# Design review: a nanobody against an XRE-family transcriptional regulator

Target, an XRE-family transcriptional regulator from Pseudomonadota (possibly one domain of it): MKNKRRSFGKILRQIRVQSGFTQEALGLESGIDRSYISLIERGESSPTLDTILQLCTALDISLSYLAAKYESEMQQE

Starting nanobody (VHH): QVQLVESGGGLVRTGGSLRLSCAASGSDAGNPSIKWYRQAPGLQREWIATIYRSGTTTYASSVEGRFTGSRENEETVYLYLNNLEPEDTAVYYCEVFKVILGVSYWGQGTQVTVSS

Predicted complex (target, then binder):
């Protein structure tokens, strides 16, 4: 559980930074509280599917793209 | 494919104002977040603002308070340049980065020249 959250948080942060978002801007664009985004990125919270989908929409990515990046990160862990 | 066209540059006196526009088109455009950069002669390209899909805008400290970004629609954003100084003289570019493709698209740029 913790390794899975940590890997997801790492990938979310990477995609967010690559896309040019601050945590604040991603929060505003997604409707997800900025502090919750911070917890997710640090691996301290497990997002719901609804939260994941809202983040994908704001970042202009597909769920499958996010899933592929996550699976690749898990293989390296 | 994303095509970007900047416009609105020109020659203005110190203290003047300009409105730049960036129009995004093409099969992959979508409603993209659009970043503004500038490049003065002999210097590195400098990020100055990001206009997100909703119109929310963030700024580099060098322009905060003087420049204002807004989104007109899904294709077009504006960057309002106020209280211009000679140091703001540069070619201004917009960029779209498509994360899924791993590719940046750039416009040709629009020249802003601020005379004393």
């Amino acid at each position: 559980m913790k390794n899975k959250r940590r890997s997801f948080g790492k990938i979310l942060r990477q995609i967010r930074v690559q896309s040019g978002f601050t945590q604040e801007a991603l929060g505003l664009e997604s409707g997800i509280d900025r502090s919750y985004i911070s917890l997710i990125e640090r691996g301290e919270s497990s997002p719901t599917l609804d939260t994941i989908l809202q983040l994908c929409t704001a970042l202009d990515i597909s769920l499958s793209y996010l899933a592929a990046k996550y699976e690749s990160e898990m293989q390296q862990e | 494919q994303v095509q970007l066209v900047e416009s609105g540059g020109g020659l203005v006196r110190t203290g003047g104002s300009l409105r730049l526009s960036c129009a995004a088109s093409g099969s992959d455009a979508g409603n993209p977040s659009i970043k503004w950069y500038r490049q003065a002669p002999g210097l590195q390209r400098e990020w100055i603002a990001t206009i997100y899909r909703s119109g929310t805008t963030t700024y580099a400290s060098s322009v905060e308070g003087r420049f204002t970004g807004s989104r007109e629609n899904e294709e077009t954003v504006y960057l309002y340049l106020n209280n211009l100084e000679p140091e703001d003289t540069a070619v201004y570019y917009c960029e779209v980065f498509k994360v899924i493709l791993g590719v940046s698209y750039w416009g040709q740029g629009t020249q802003v020249t601020v005379s004393s």

## The site

The site comprised target helix residues I15, Q18, S19, A25, L28, E29, T57, A58, L59 and Y65, with loop residues G20, F21, T22 and D60 to S62. Numbering is sequential along each chain, not by an antibody scheme. All structures and binding effects here were computed, and none was measured.

In the starting binder's CDR2, Y52 lay across target G20, F21, A25 and E29, R53 reached target T57 and D60, and S54 hydrogen-bonded to target E29. In CDR3, F97 met target Q18, K98 formed a salt bridge with target D60, and V99 and I100 rested against target I61 and Y65, with V99 also against S19.

Replacements are all in the binder. Each mutant was made from, and compared with, the best design up to that point, called the parent sequence.

## CDR2 and the CDR3 tip

Y52R brought a predicted decline in affinity from the parent sequence. The tyrosine had hydrogen-bonded to the backbone of target G20 while covering F21, A25 and E29. The arginine mutant could not be placed reliably, so its contacts were unknown. A flexible, charged chain was probably a poor substitute for a flat ring on this partly nonpolar surface.

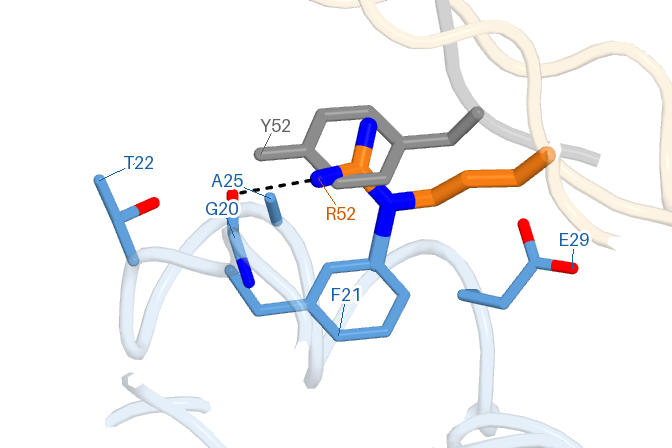
Y52R near target G20, F21, A25 and E29, with the old side chain gray, the new one orange and target residues blue. Each close-up shows one of several predicted models, with close polar atoms joined by dashes; the text follows the consensus of the predictions, so the two can differ.

The outcome of T56G, F97Y and I100Q together was a predicted gain in binding. Binder Q100 kept isoleucine's contact with target Y65 and traded the one with I61 for hydrogen bonds to the backbone and side chain of S62. Binder Y97 still met target Q18, G56 only grazed E29, and V99 shifted from S19, I61 and Y65 to I15. The new polar bonds were a plausible cause, though no replacement was isolated. All three were carried forward.

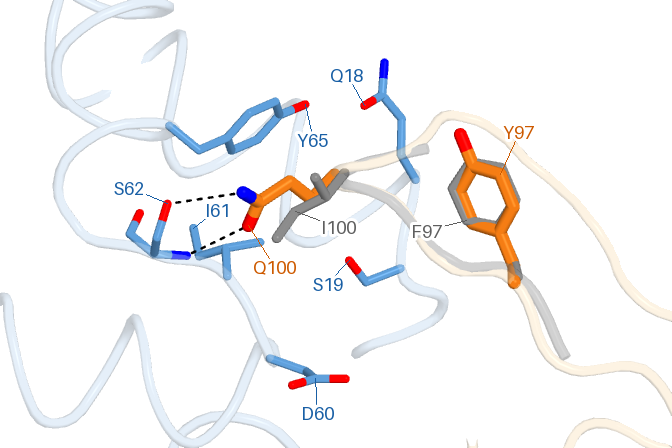
I100Q and F97Y near target Q18, I61, S62 and Y65.

I'd call R53N with T58Y and Q100S a heavy loser for predicted binding. No dependable complex emerged. Asparagine lacked the charge and reach with which binder R53 had engaged target D60 and the T57 backbone, and serine may have been too short to reach target S62. Tyrosine also added bulk where binder T58 had skimmed target A25. Any of these could have contributed.

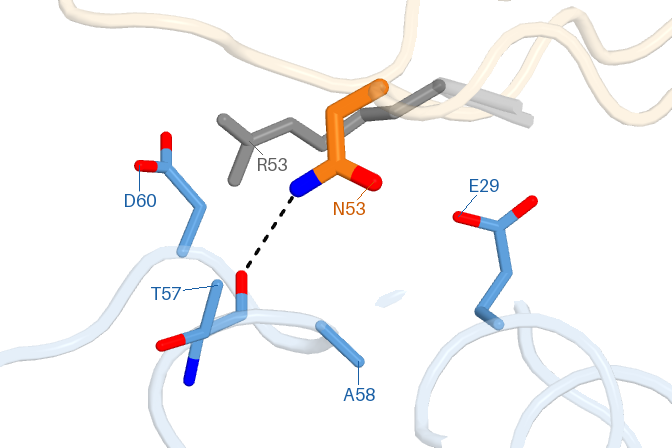
R53N near target E29, T57 and D60.

The mutant with S54Y, T58S and K98L had a looser modelled grip than the parent sequence. Binder Y54 lay against target E29 and T57 and kept the backbone hydrogen bond to E29, but lost the one from serine's side chain. Binder L98 gave up the salt bridge to target D60 and found no lasting partner, while S58 stayed peripheral. Binder G56 gained a backbone bond to E29, and V99 left target I15. The lost polar contacts were likely, but unseparated, causes.

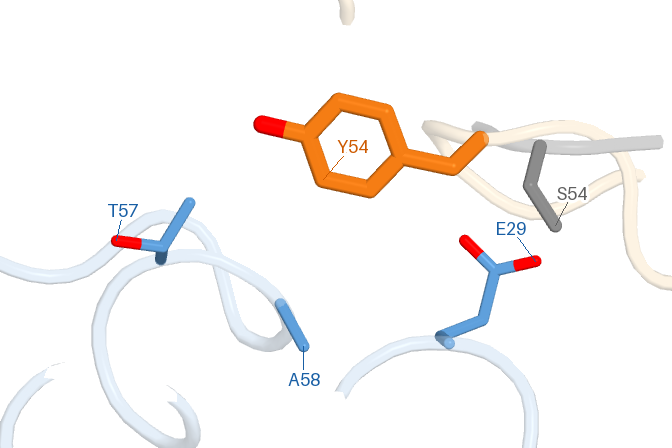
S54Y near target E29, T57 and A58.

## CDR1 and the surfaces around target E29 and I15

K35H produced no departure from the parent sequence in predicted affinity. This CDR1 lysine had only brushed target S19 and G20, and histidine did the same, suggesting that the positive charge contributed little. Lysine stayed.

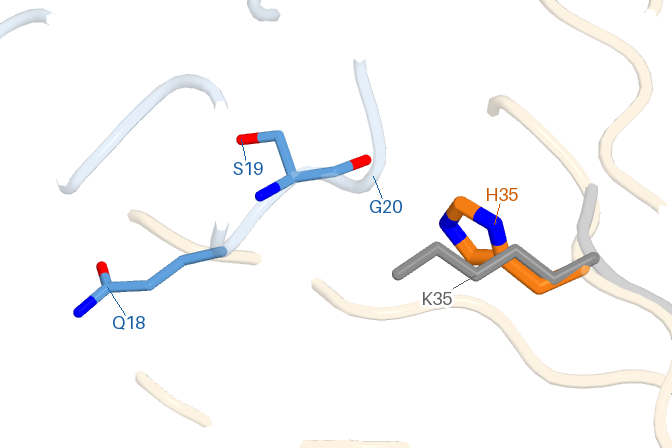
K35H near target Q18, S19 and G20.

The outcome of S54D was a large predicted loss of binding. Serine had hydrogen-bonded to target E29 through both backbone and side chain, whereas the mutant had no trustworthy docked position. Repulsion between aspartate and the E29 carboxylate was the natural inference.

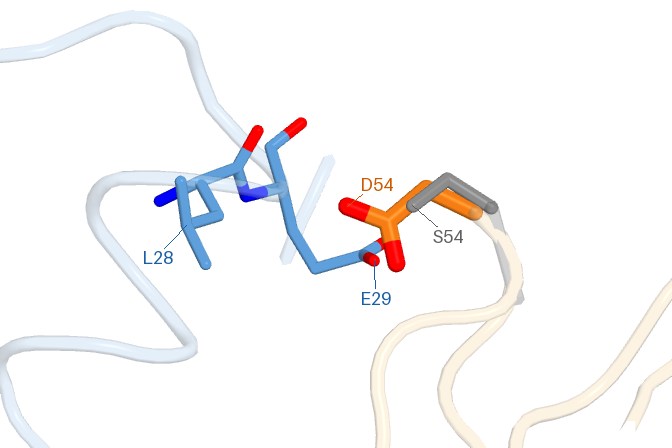
S54D, laid onto the earlier design's pose, near target L28 and E29.

I'd call K35N neutral for predicted binding. The shorter asparagine lost even the faint contact with target S19 and G20, at no evident cost. The parent sequence was kept.

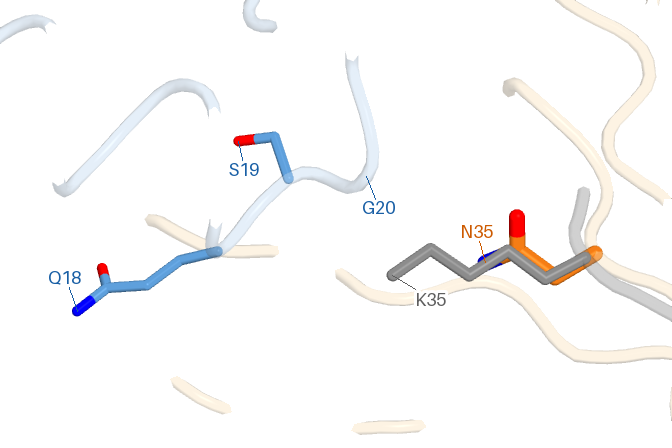
K35N near target Q18, S19 and G20.

The V99W mutant's computed grip was far looser than before. Valine had sat against target I15, and with tryptophan the binding geometry became uncertain. The indole was probably too large for a spot that accommodated a small branched side chain.

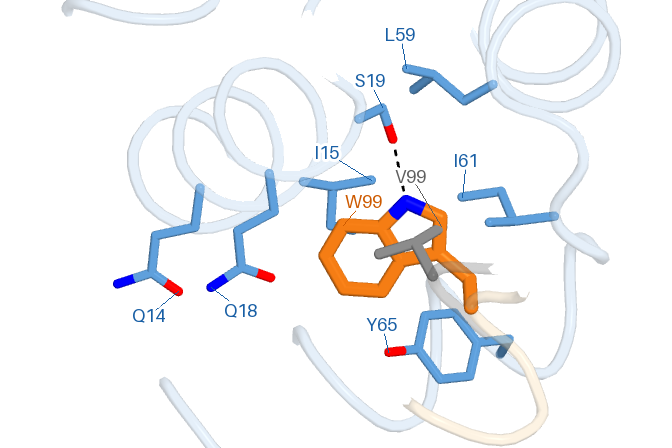
V99W near target I15, Q18, S19, I61 and Y65.

S54K gave a predicted improvement in affinity over the parent sequence. Lysine kept the backbone hydrogen bond to target E29, lay along that residue and bonded to its backbone, replacing serine's bond to the side chain. Binder G56 also gained a backbone bond to E29. No salt bridge appeared, but the contrast with aspartate suggested that positive charge suited this acidic neighbourhood. K54 was carried forward.

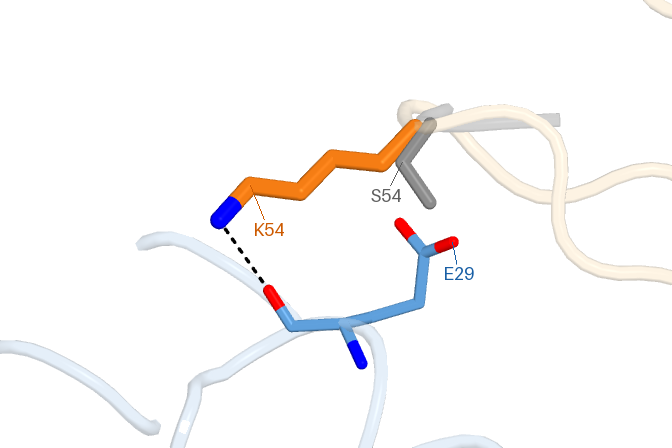
S54K beside target E29.

## The loops at target S19 to F21 and D60 to S62

The outcome of S33L was no real change in predicted binding. In CDR1, leucine made solid nonpolar contact with target F21, which serine had hardly reached. Meanwhile binder R53 lost its close packing with target D60, and G56 lost its backbone bond to E29. These changes may have cancelled, and serine stayed.

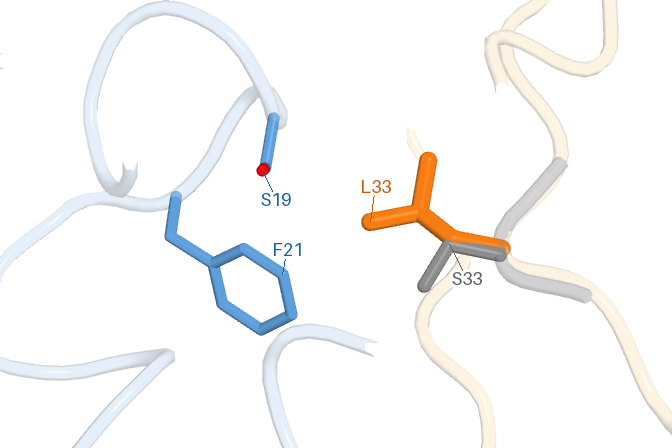
S33L near target S19 and F21.

I'd call Q100W a clear loser, with a large drop in predicted binding. In this parent sequence, glutamine touched target I61 and Y65 and hydrogen-bonded to S62. Tryptophan lay against target D60 and Y65 without the S62 bonds. A large ring apparently could not replace a well-placed polar tip.

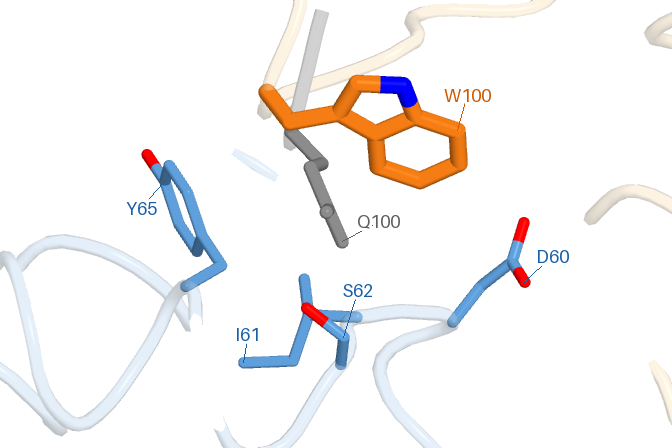
Q100W near target D60, I61, S62 and Y65.

The K35Y mutant's modelled grip was much looser than before. Tyrosine pressed against target S19 and hydrogen-bonded to its backbone, where lysine had just skirted Q18, S19 and G20. These added contacts did not explain the loss. Since histidine and asparagine had been tolerated, the longer rigid side chain may have crowded the interface.

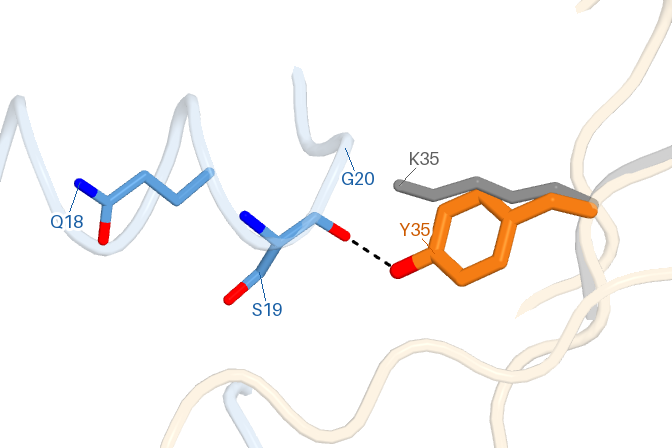
K35Y near target Q18, S19 and G20.

## The helix carrying target A25, L28 and E29

G56T, which restored the starting residue, raised predicted affinity above that of the parent sequence. Glycine had offered only a backbone hydrogen bond to target E29. Threonine kept it, added a side-chain bond to E29 and nestled against A25, L28 and E29. Binder K54 lost its bond to the E29 backbone, and Q100 its contact with target I61.

Threonine's hydroxyl and methyl seemed well matched to an acid bordered by nonpolar residues. The result also suggested that the earlier gain with T56G had come from the accompanying CDR3 replacements. T56 was carried forward.

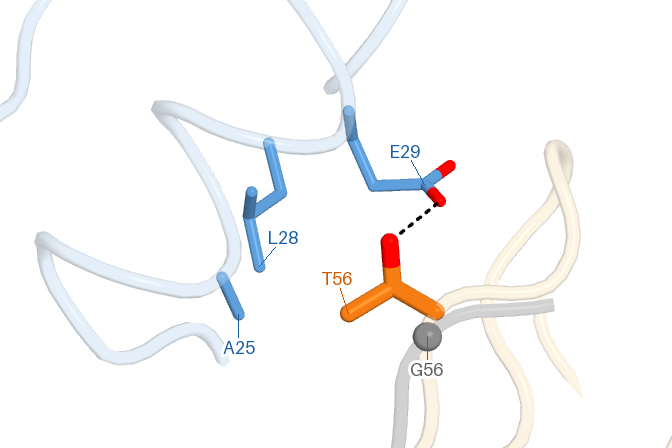
G56T near target A25, L28 and E29.

The outcome of Y52M, R53H and T56M together was a steep predicted loss of binding. Binder M52 still covered target F21, A25 and E29 but could not bond to G20. Binder H53 lost the links to target T57 and D60 and hardly reached E29, while M56 touched A25 and L28 without bonding to E29. Binder K54 regained its bond to the E29 backbone, and V99 reached target Q18. Much of the nonpolar contact survived, which pointed to the lost polar bonds collectively.

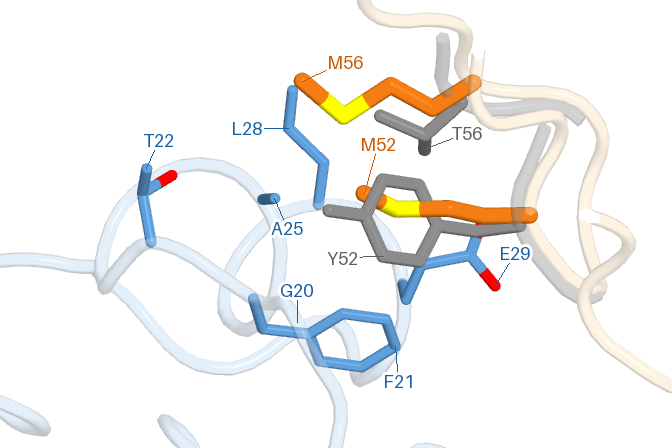
Y52M and T56M near target G20, F21, A25, L28 and E29.

I'd call K35A with Y52L and Y97E another heavy loser for predicted binding. The complex could not be modelled with confidence. Leucine lacked the hydroxyl that binder Y52 offered to target G20, and glutamate replaced the ring that had rested against target Q18. Alanine removed only marginal contacts with target S19 and G20. The aromatic replacements were the likelier causes, but neither was isolated.

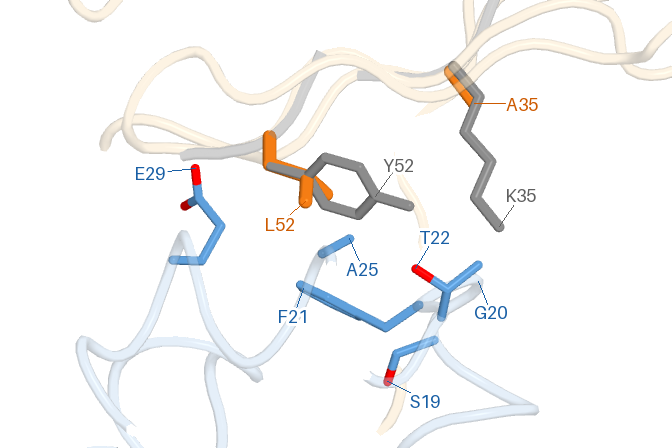
Y52L and K35A near target S19, G20, F21, A25 and E29.

The mutant with I34M, T56D and T58D had a far looser computed grip than the parent sequence. Binder D56 retained the backbone bond to target E29 but lost the side-chain bond and the A25 contact, and put its own negative charge close to E29. Binder M34, like isoleucine, stayed off the target, D58 only skimmed target T22 and A25, and K54 regained its bond to the E29 backbone. Repulsion was plausible, as with S54D, although the other replacements may have contributed.

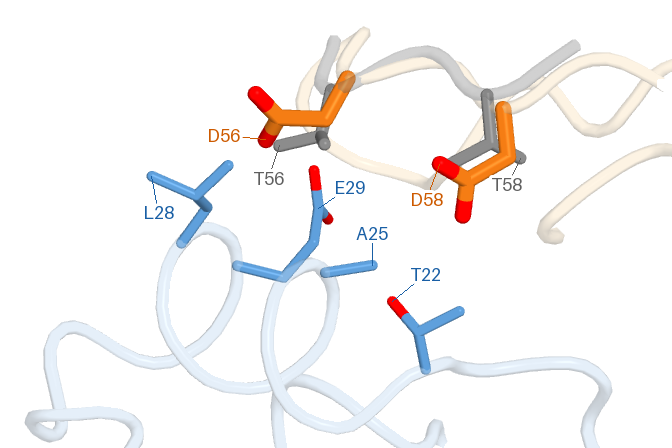
T56D and T58D near target T22, A25, L28 and E29.

## The face around target D60 and Y65

V99F led to a decline in predicted affinity from the parent sequence. Phenylalanine extended valine's contact with target I15 to Q18, S19, I61 and Y65, but binder Y97 lost its hold on Q18. Taken with V99W, this suggested that extra bulk here disturbed the fit of CDR3, even when it touched more of the target.

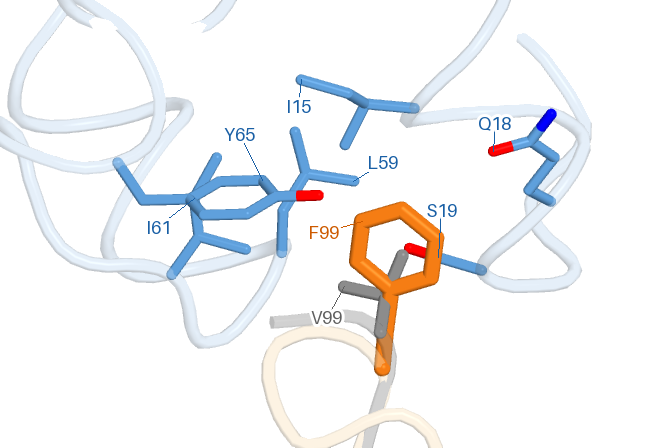
V99F near target I15, Q18, S19, I61 and Y65.

The outcome of Q100E was no real change in modelled binding. Glutamate reproduced glutamine's hydrogen bonds to target S62 and its contact with Y65. Length and the ability to accept hydrogen bonds seemed to matter more here than charge. Glutamine stayed.

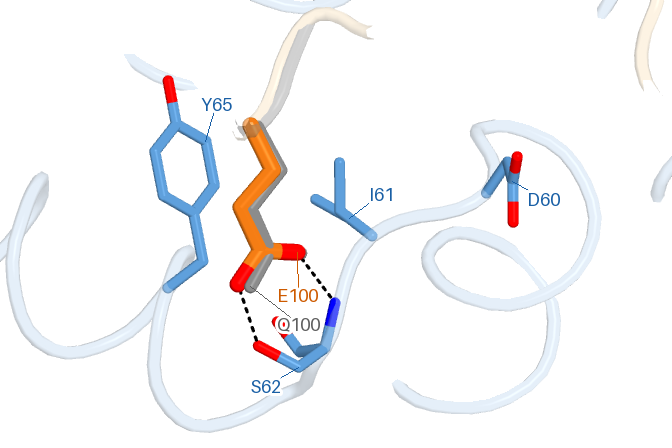
Q100E near target D60, S62 and Y65.

I'd call R53I a loser by a wide margin for predicted binding. Isoleucine kept the backbone hydrogen bond to target E29 but lost the bond to the T57 backbone and both the packing and the salt bridge with D60. Binder K54 regained its bond to the E29 backbone without making up the difference. This single replacement supported the importance of arginine's long, charged side chain, and R53 was retained.

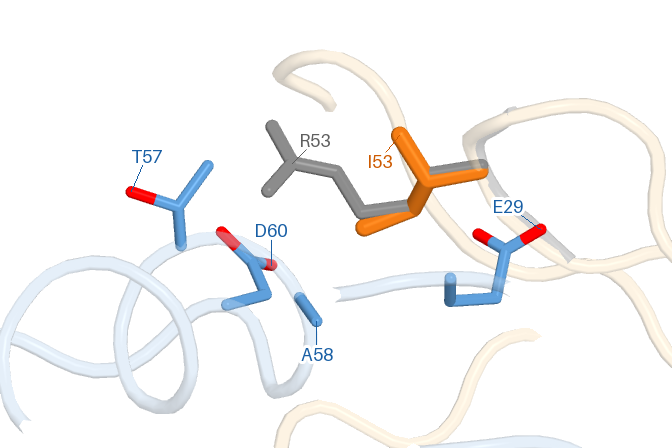
R53I near target E29, T57, A58 and D60.

## The resulting design

The best design overall was the parent sequence established by G56T: QVQLVESGGGLVRTGGSLRLSCAASGSDAGNPSIKWYRQAPGLQREWIATIYRKGTTTYASSVEGRFTGSRENEETVYLYLNNLEPEDTAVYYCEVYKVQLGVSYWGQGTQVTVSS

It differed from the start by S54K, F97Y and I100Q. Its predicted binding was far better, and its interface was modelled with confidence.

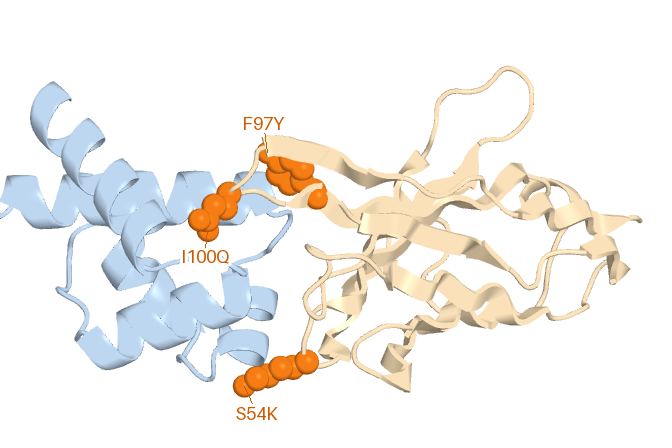
The whole final complex, with the target pale blue, the binder pale orange and side chains that differ from the start as orange spheres.

## What this target wants from a binder

The predictions favored a CDR2 wrapped around target E29, with backbone hydrogen bonds from binder residues 53 to 56. They favored tyrosine at 52 to cover target F21 and A25 and bond to G20, arginine at 53 for target T57 and D60, lysine at 54 beside E29, and threonine at 56 to combine a hydrogen bond with nonpolar contact.

In CDR3, they favored a compact valine at 99 against target I15, and glutamine or glutamate at 100 to bond to target S62 alongside Y65. An aromatic residue at 97 for target Q18 and lysine at 98 for D60 were also worth keeping, though neither was tested alone.

The predictions disfavored acidic side chains near target E29, removal of binder Y52 or R53, aromatic bulk at binder 99, tryptophan at 100 and tyrosine at 35. Binder positions 33 and 35 tolerated modest changes without benefit. Added contact alone was a poor guide, and the favored designs preserved the polar links to target G20, E29, D60 and S62.